Researcher: Which surface of the bacterial mitomycin resistance protein does this nanobody cover? Numbering runs sequentially along each chain, not by an antibody scheme.

The target is: MNPDKVDRSRVSTHTDLPNIGKAGAKDLELLGIHTPEQLKSQCPFEMYARLCQQTATRHDPCVIDVFISITRFINGEAPRPWWAYTAERKQVLQDKQ

The starting binder is: EVQLLESGGGEVQPGGSLRLSCAASGFTFRTSFMSWYRQAPGKQREWVSTIGPNGTTYYAESVKGRFTISRDNAKNTLYLQMSSLRAEDTAVYYCAKYEFIESSSGDSYWVKIYWGQGTLVTVKP

In silico complex, binder last:
């Protein structure tokens, strides 16, 4: 869902989360995450690592930013577009540029 | 060569406490994500906890409030302080390091996970 349209009081399914469409909802189900509430304890970087392992594929780096956005949101942060987290993701993953 | 060496496992009574350590070498520890996983007999390995390079911590719901992950960057050591231990916490505990390898085009990551040898934690009935 577009972050601007997210209403915290009406979040019940994955697609009610910021930045999550049908493809993102399928990824969460693949990770064994069946409700938005289950994201409260999840690490977005571990989620990405697990997704890559389970699908045996590489994923777009923005998927990490999406996972940061939904875990932050479920823990109380206002809904934001995924690109708001790109700089943080790059700093945290330091590839020694 | 990445090396991860767990220690501190053993037997403990229900409600007891135990501290696991993971000595790390062969990579820049202070900038790495570090995790604990565990594997109980006959089950798949499951994620327990993660600590990021900025000190942000994450916990599986089953251990939240009972386990504390920490790191000592001066000693290149990862810790897991376990308290209020239960029979279901019996498992081999693994230290893990992630490597996110950016593709040459910058449009994806490969993720490699390095595992330690494991240390056995047994919570006696």
């Amino acid at each position: 869902m577009n972050p601007d349209k997210v209403d915290r009081s009406r979040v019940s399914t994955h697609t009610d989360l910021p930045n999550i469409g049908k493809a993102g909802a399928k990824d969460l189900e693949l990770l064994g995450i069946h409700t938005p509430e289950q994201l409260k304890s999840q690490c977005p970087f571990e989620m990405y690592a697990r997704l890559c392992q389970q699908t045996a594929t590489r994923h777009d780096p923005c998927v990490i930013d999406v996972f940061i956005s939904i875990t932050r949101f479920i823990n109380g942060e206002a809904p934001r577009p995924w690109w708001a987290y790109t700089a943080e993701r790059k700093q945290v993953l330091q590839d020694k540029q | 060569e990445v090396q991860l060496l767990e220690s501190g496992g053993g037997e403990v009574q229900p409600g007891g406490s135990l501290r696991l350590s993971c000595a790390a070498s062969g990579f820049t520890f202070r900038t790495s994500f570090m995790s604990w996983y565990r594997q109980a007999p006959g089950k798949q390995r499951e994620w327990v906890s993660t600590i990021g390079p900025n000190g942000t911590t994450y916990y599986a719901e089953s251990v939240k409030g009972r386990f504390t992950i920490s790191r000592d960057n001066a000693k290149n050591t990862l810790y897991l302080q376990m308290s209020s231990l239960r029979a279901e916490d019996t498992a081999v505990y693994y230290c893990a390091k992630y490597e996110f390898i950016e593709s040459s085009s910058g449009d994806s990551y490969w993720v490699k996970i390095y595992w330690g040898q494991g240390t056995l934690v047994t919570v006696k009935p």

Modeller: It covers a largely helical surface. Target C43, P44, F45, Y48, A49, P61, I64, V92 and L93 offer hydrophobic packing, alongside charged E46, R58, R89 and D95. The binder's CDR2 lies by target C43, CDR1 reaches toward the target's C-terminal end, and CDR3 spreads around target Y48. All structures and effects on binding here are computed from a model of the interface, rather than measured.

Researcher: What do the binder replacements Y58D, Y59H and G106A do?

Modeller: Predicted affinity falls sharply, so the start remains the incumbent, the best design so far. Binder Y58 originally rests on target C43 and P44, while the other two positions only graze the target. The variant has no reliable pose, but trading an aromatic ring for a charge plausibly spoils that packing.

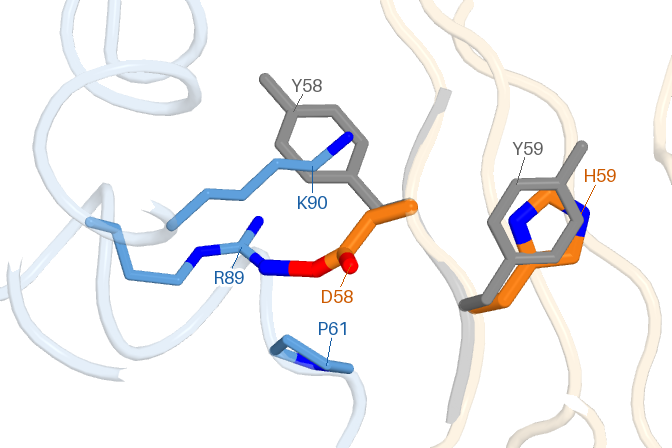
Y58D and Y59H near target P61, R89 and K90, with the incumbent overlaid on the variant's pose; old side chains are gray, new ones orange and target residues blue. Here and below, any dashes link polar atoms that lie close in one sampled model; the text counts only contacts that most of the models share.

Researcher: What about T31R with F100R?

Modeller: Predicted affinity falls. In the incumbent, T31 meets target Q94, and F100 nestles against target F45, Y48 and L93. Arginine probably suits that hydrophobic patch poorly, though the variant's placement is too uncertain to show this.

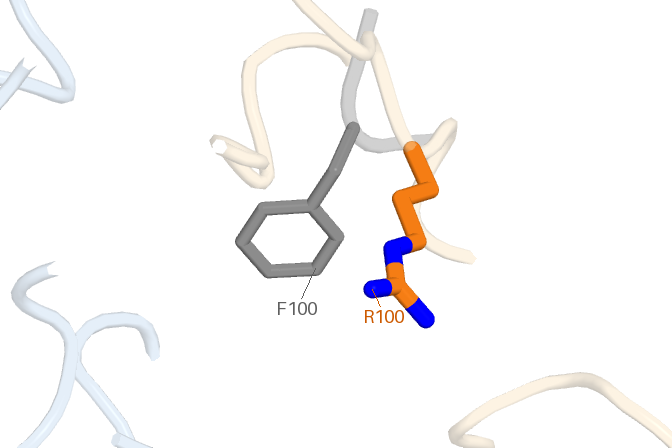
F100R, with no target residue close enough to draw.

Researcher: And F33I with T50K?

Modeller: There is a large fall in predicted affinity. Binder F33 covers target F45 and V92, and binder T50 sits against target C43. No dependable pose emerges afterward; a long, charged lysine may not fit where threonine does.

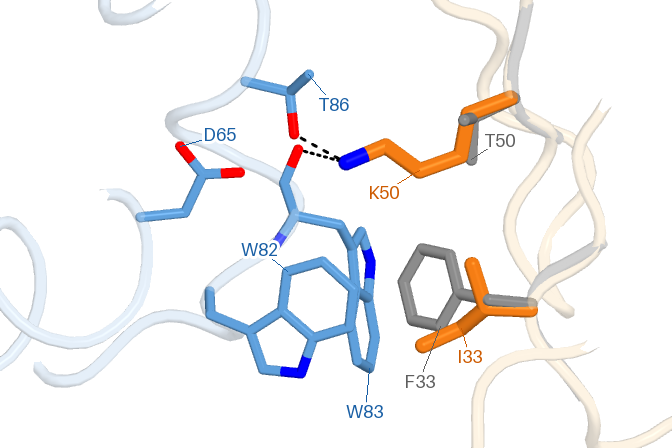
F33I and T50K near target D65, W82, W83 and T86, with the incumbent overlaid on the variant's pose.

Researcher: How do F33D, Y58I and S108V fare?

Modeller: Predicted affinity drops steeply. The binder gives up the rings that cover target F45 and P44, and the serine beside target R58. The new contacts are unresolved, but aspartate seems a poor partner for a hydrophobic surface.

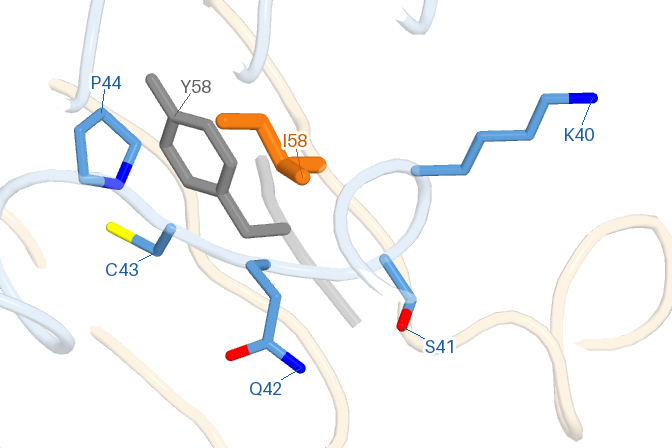
Y58I beside target Q42, C43 and P44.

Researcher: Suppose the replacements are F33Y, T50Q and Y98I.

Modeller: Again predicted affinity falls a long way. The original side chains touch target F45 and V92, C43, and A49 respectively, and the variant cannot be placed confidently. Both variants that lengthen binder T50 lose, which hints at limited room there.

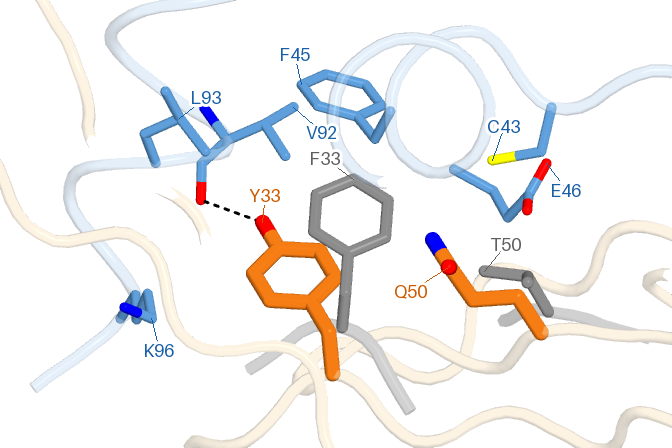
F33Y and T50Q near target C43, F45, E46 and V92.

Researcher: What follows from Y58M and Y109Q?

Modeller: A severe fall in predicted affinity. Binder Y109 lies among target Y48, P61, I64, R89 and L93, and hydrogen-bonds to R89. Glutamine probably cannot fill that space, but the ring at binder position 58 goes too, and there is no trustworthy pose to consult.

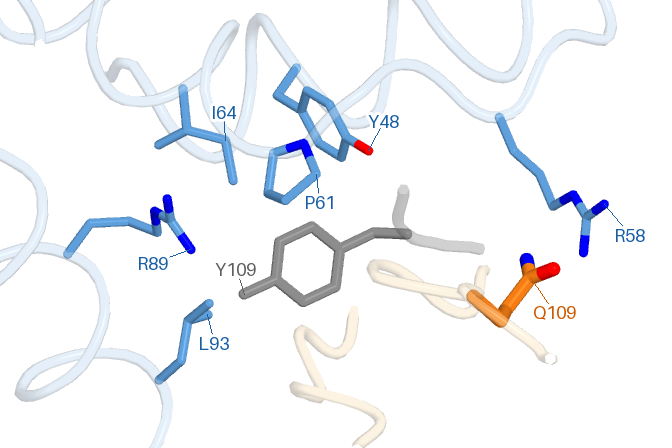
Y109Q among target Y48, P61, I64, R89 and L93.

Researcher: How does T31N with I113A compare?

Modeller: Predicted affinity rises, and this variant becomes the incumbent. Binder position 31 moves from target Q94 to D95 and K96, hydrogen-bonding to the K96 backbone, while binder A113 keeps the contact with target Q53. Binder T28 and F100 also reach target Q97, although Y109 loses its bond to target R89. A closer hold on the target's tail may explain the gain.

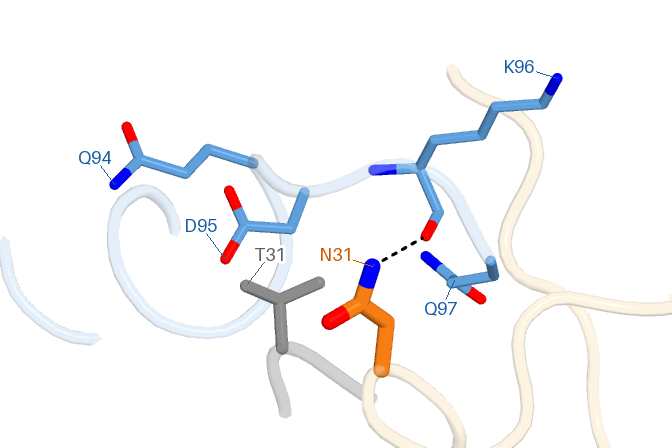
T31N beside target Q94, D95, K96 and Q97.

Researcher: On that incumbent, what about T50S, Y59H and V111L?

Modeller: They lower predicted affinity greatly. Beforehand, binder V111 fits against target Y48, A49 and C52, binder T50 meets target C43, and the binder's Y59 backbone bonds to target S41. Leucine might crowd the valine's site, but without a reliable pose that is conjecture.

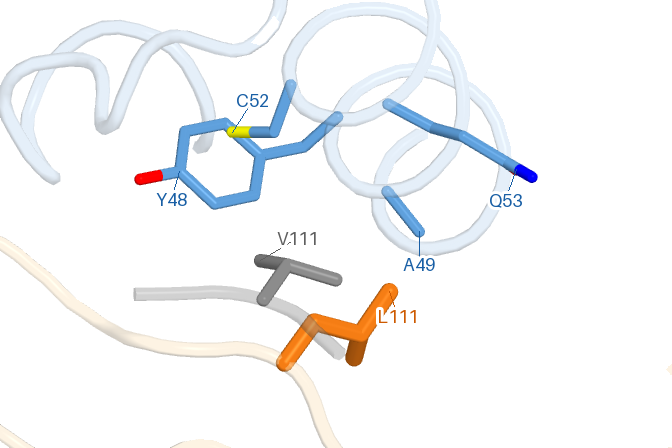
V111L near target Y48, A49, C52 and Q53.

Researcher: And Y58F with V111P?

Modeller: Predicted affinity plunges, and no convincing pose remains. The binder's V111 backbone hydrogen-bonds to target Q53, and proline, rigid and lacking an amide hydrogen, could disrupt that arrangement. Removing the tyrosine hydroxyl near target Q42, C43 and P44 may also cost something.

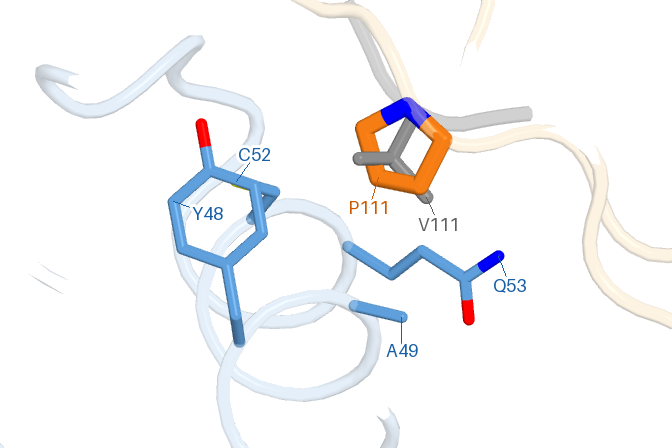
V111P beside target Y48, A49, C52 and Q53.

Researcher: What happens with G52L and Y109L?

Modeller: Predicted affinity rises, and both are carried forward. Binder L52 reaches target F45, where glycine has no steady contact. Binder L109 gives up target I64 and L93 but keeps P61, touches Y48, and makes backbone hydrogen bonds to Y48 and H59. The added hydrophobic cover, the backbone bonds or both could be responsible.

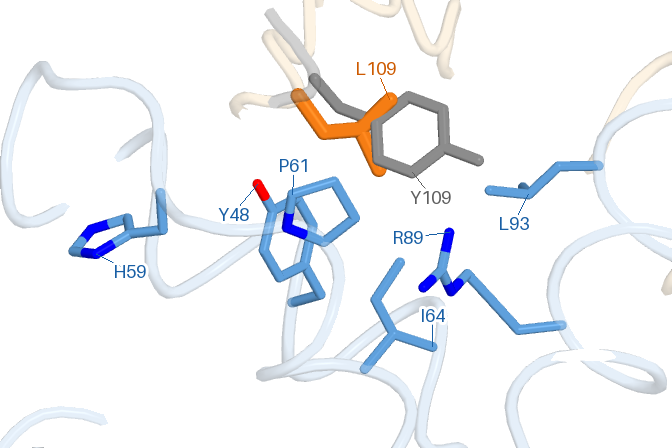
Y109L among target Y48, H59, P61, I64 and L93.

Researcher: How about N54R, Y59T and F100H?

Modeller: The predicted affinity falls. Binder R54 gains a salt bridge to target D95, and binder T59 a backbone bond to target S41. However, position 100 exchanges target Y48 for K96, and binder S108 loses a hydrogen bond to target R58. The new polar contacts apparently fail to repay those losses.

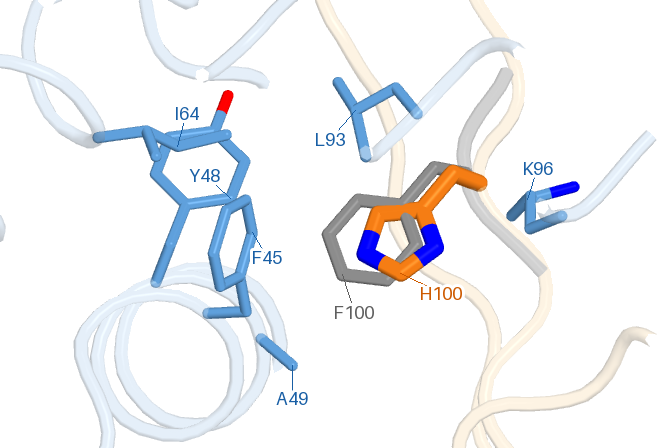
F100H near target F45, Y48, L93 and K96.

Researcher: What do L109Y and W110E bring?

Modeller: A rise in predicted affinity, and a new incumbent. The restored tyrosine regains target I64 and L93, though leucine's backbone bonds disappear. Binder E110 forms a salt bridge with target R58, replacing tryptophan's packing along A56, T57 and R58. Fuller hydrophobic contact and complementary charge are both plausible contributors.

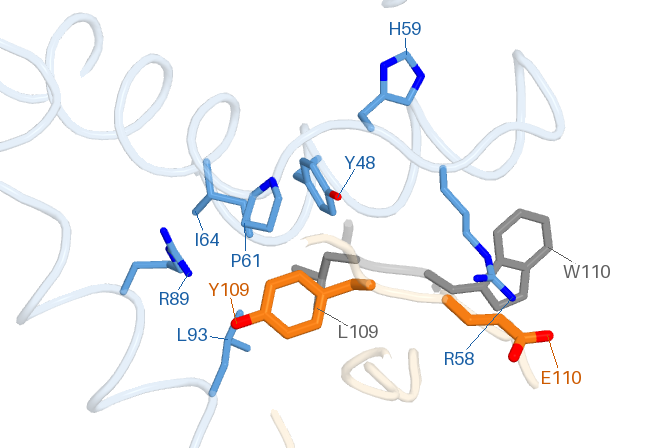
L109Y and W110E with target Y48, R58, P61, I64 and L93.

Researcher: And F33L with D107V?

Modeller: Predicted affinity is essentially unchanged, so the incumbent stays. Leucine covers target F45 as phenylalanine does, suggesting that binder position 33 need not be aromatic. Binder V107 only brushes target D60 and P61.

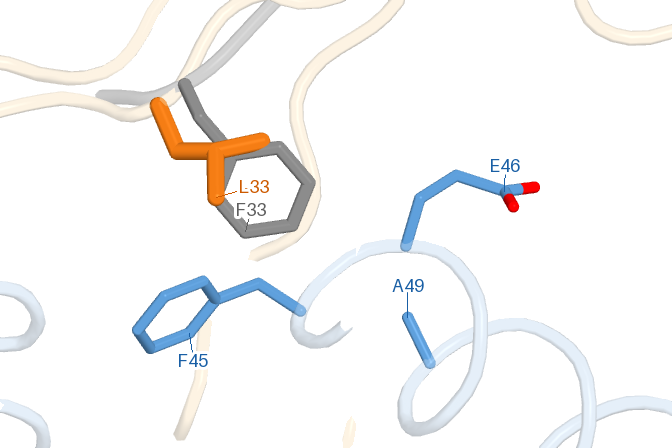
F33L beside target F45, E46 and A49.

Researcher: What is the effect of Y58L and S108A?

Modeller: Predicted affinity falls heavily. Binder Y58 lies across target Q42, C43 and P44, whereas leucine scarcely reaches the latter two. Binder position 108 makes only marginal contact before and after, so the missing ring is the likelier cause.

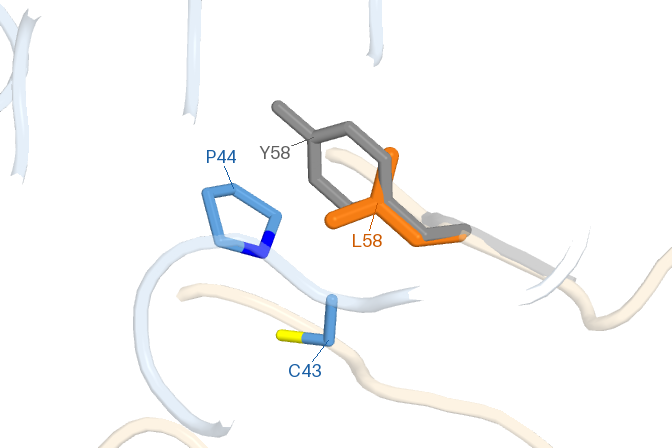
Y58L near target C43 and P44, with the incumbent overlaid on the variant's pose.

Researcher: How does S108Y with Y109F do?

Modeller: Predicted affinity holds about level, and neither is kept. Binder F109 retains target Y48, P61, I64 and L93, suggesting that the ring matters more than its hydroxyl. Binder Y108 hydrogen-bonds to target R58 while binder E110 loses its salt bridge there, perhaps an even trade.

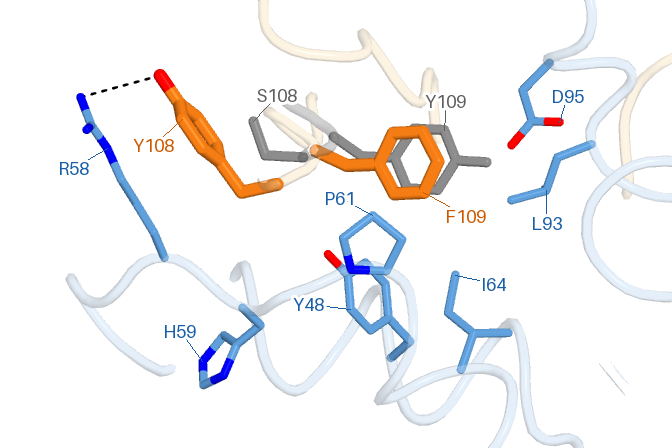
Y109F and S108Y among target Y48, R58, P61, I64 and L93.

Researcher: What about N31T, F33L and Y98I?

Modeller: Together they raise predicted affinity, and the incumbent takes all three. Binder T31 leaves target D95 to hydrogen-bond with Q94, and binder L33 stays on target F45. Binder I98 loses target A49, and binder Y37 loses target E46, but binder W47, E61 and F100 gain target C43, S41 and F45 respectively. These mixed changes single out no cause. Y98I also appears in an earlier losing variant, which suggests that F33Y or T50Q is the trouble there.

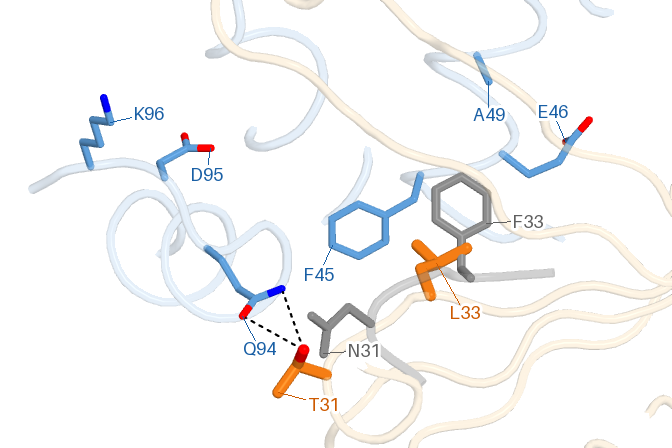
N31T and F33L near target F45, Q94, D95 and K96.

Researcher: Where do Y58F, F100Y and Y109D lead?

Modeller: To far lower predicted affinity, with a shifted pose. Binder F58 still meets target C43 and P44, and binder Y100 still covers target F45, Y48 and L93. Binder D109, however, has just a backbone bond to target R58 in place of tyrosine's broad packing and its hydrogen bonds to target R89 and D95. A short, charged group at this hydrophobic site is the likeliest problem.

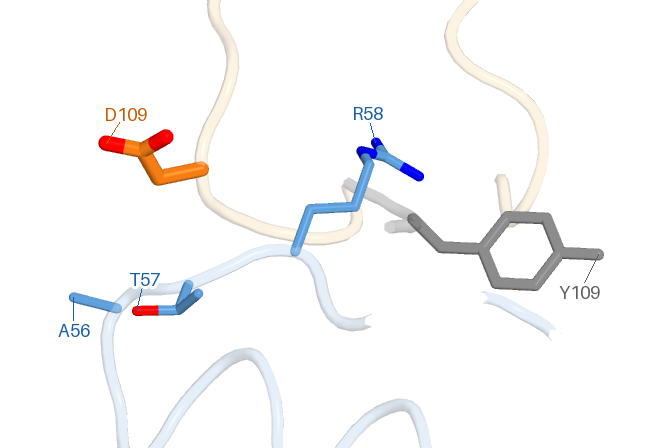
Y109D near target A56, T57 and R58, with the incumbent overlaid on the variant's pose.

Researcher: And N54G with S103G?

Modeller: Predicted affinity hardly moves, and the incumbent stands. Binder N54 only skims target V92, and neither binder S103 nor the new glycines make steady contact, so there seems little to lose.

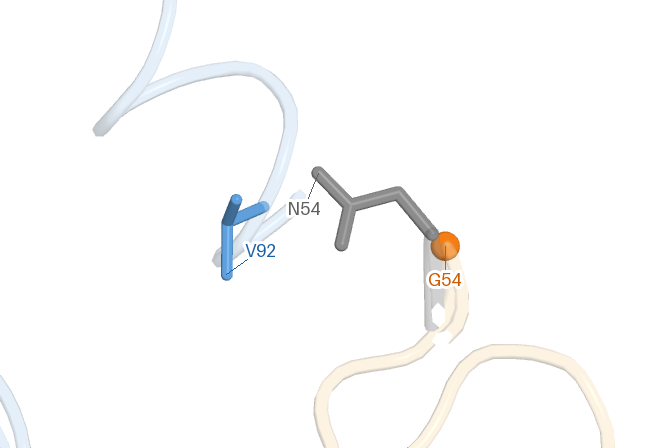
N54G beside target V92.

Researcher: What comes of L33F, E102P and E110W?

Modeller: Predicted affinity falls. Binder position 33 keeps target F45, and E102P removes a negative charge near target D95, along with the packing there. Binder W110 still touches target R58 but cannot form the salt bridge. That loss fits the earlier gain with glutamate, although proline may strain the loop and L33F may contribute.

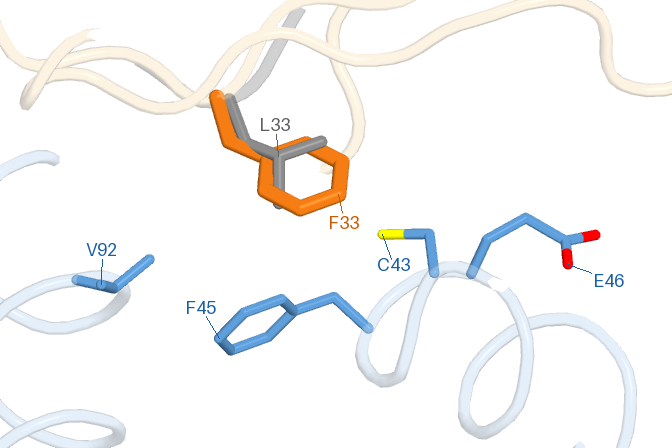
L33F near target C43, F45, E46 and V92.

Researcher: Which design is best overall?

Modeller: The incumbent formed by N31T, F33L and Y98I, whose predicted affinity is far above the start's and whose interface is confidently modelled. Its net replacements are F33L, G52L, Y98I, W110E and I113A.

Its sequence is: EVQLLESGGGEVQPGGSLRLSCAASGFTFRTSLMSWYRQAPGKQREWVSTILPNGTTYYAESVKGRFTISRDNAKNTLYLQMSSLRAEDTAVYYCAKIEFIESSSGDSYEVKAYWGQGTLVTVKP

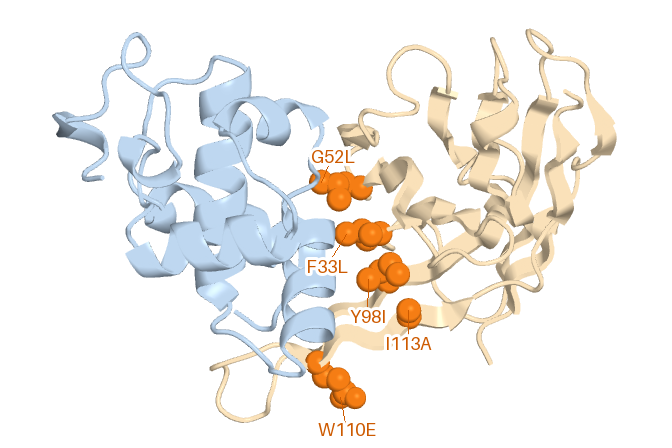
The whole final complex, target pale blue and binder pale orange, with side chains that differ from the start as orange spheres.

Researcher: What does this target want from a binder?

Modeller: The predictions favor aromatic rings at three binder positions: Y58 over target C43 and P44, F100 against target F45, Y48, I64 and L93, and Y109 among target Y48, P61, I64 and L93. Position 109 appears to tolerate phenylalanine or leucine. They also favor leucines at binder positions 33 and 52 around target F45, glutamate at 110 facing target R58, and a small polar residue at 31 by the target's tail. Compact T50 and V111 are best retained in the binder.

Because the replacements come in groups, these preferences are inferences. The predictions argue against charged or strongly polar side chains at binder positions 33, 100 and 109, longer ones at 50, leucine or proline at 111, and giving up Y58.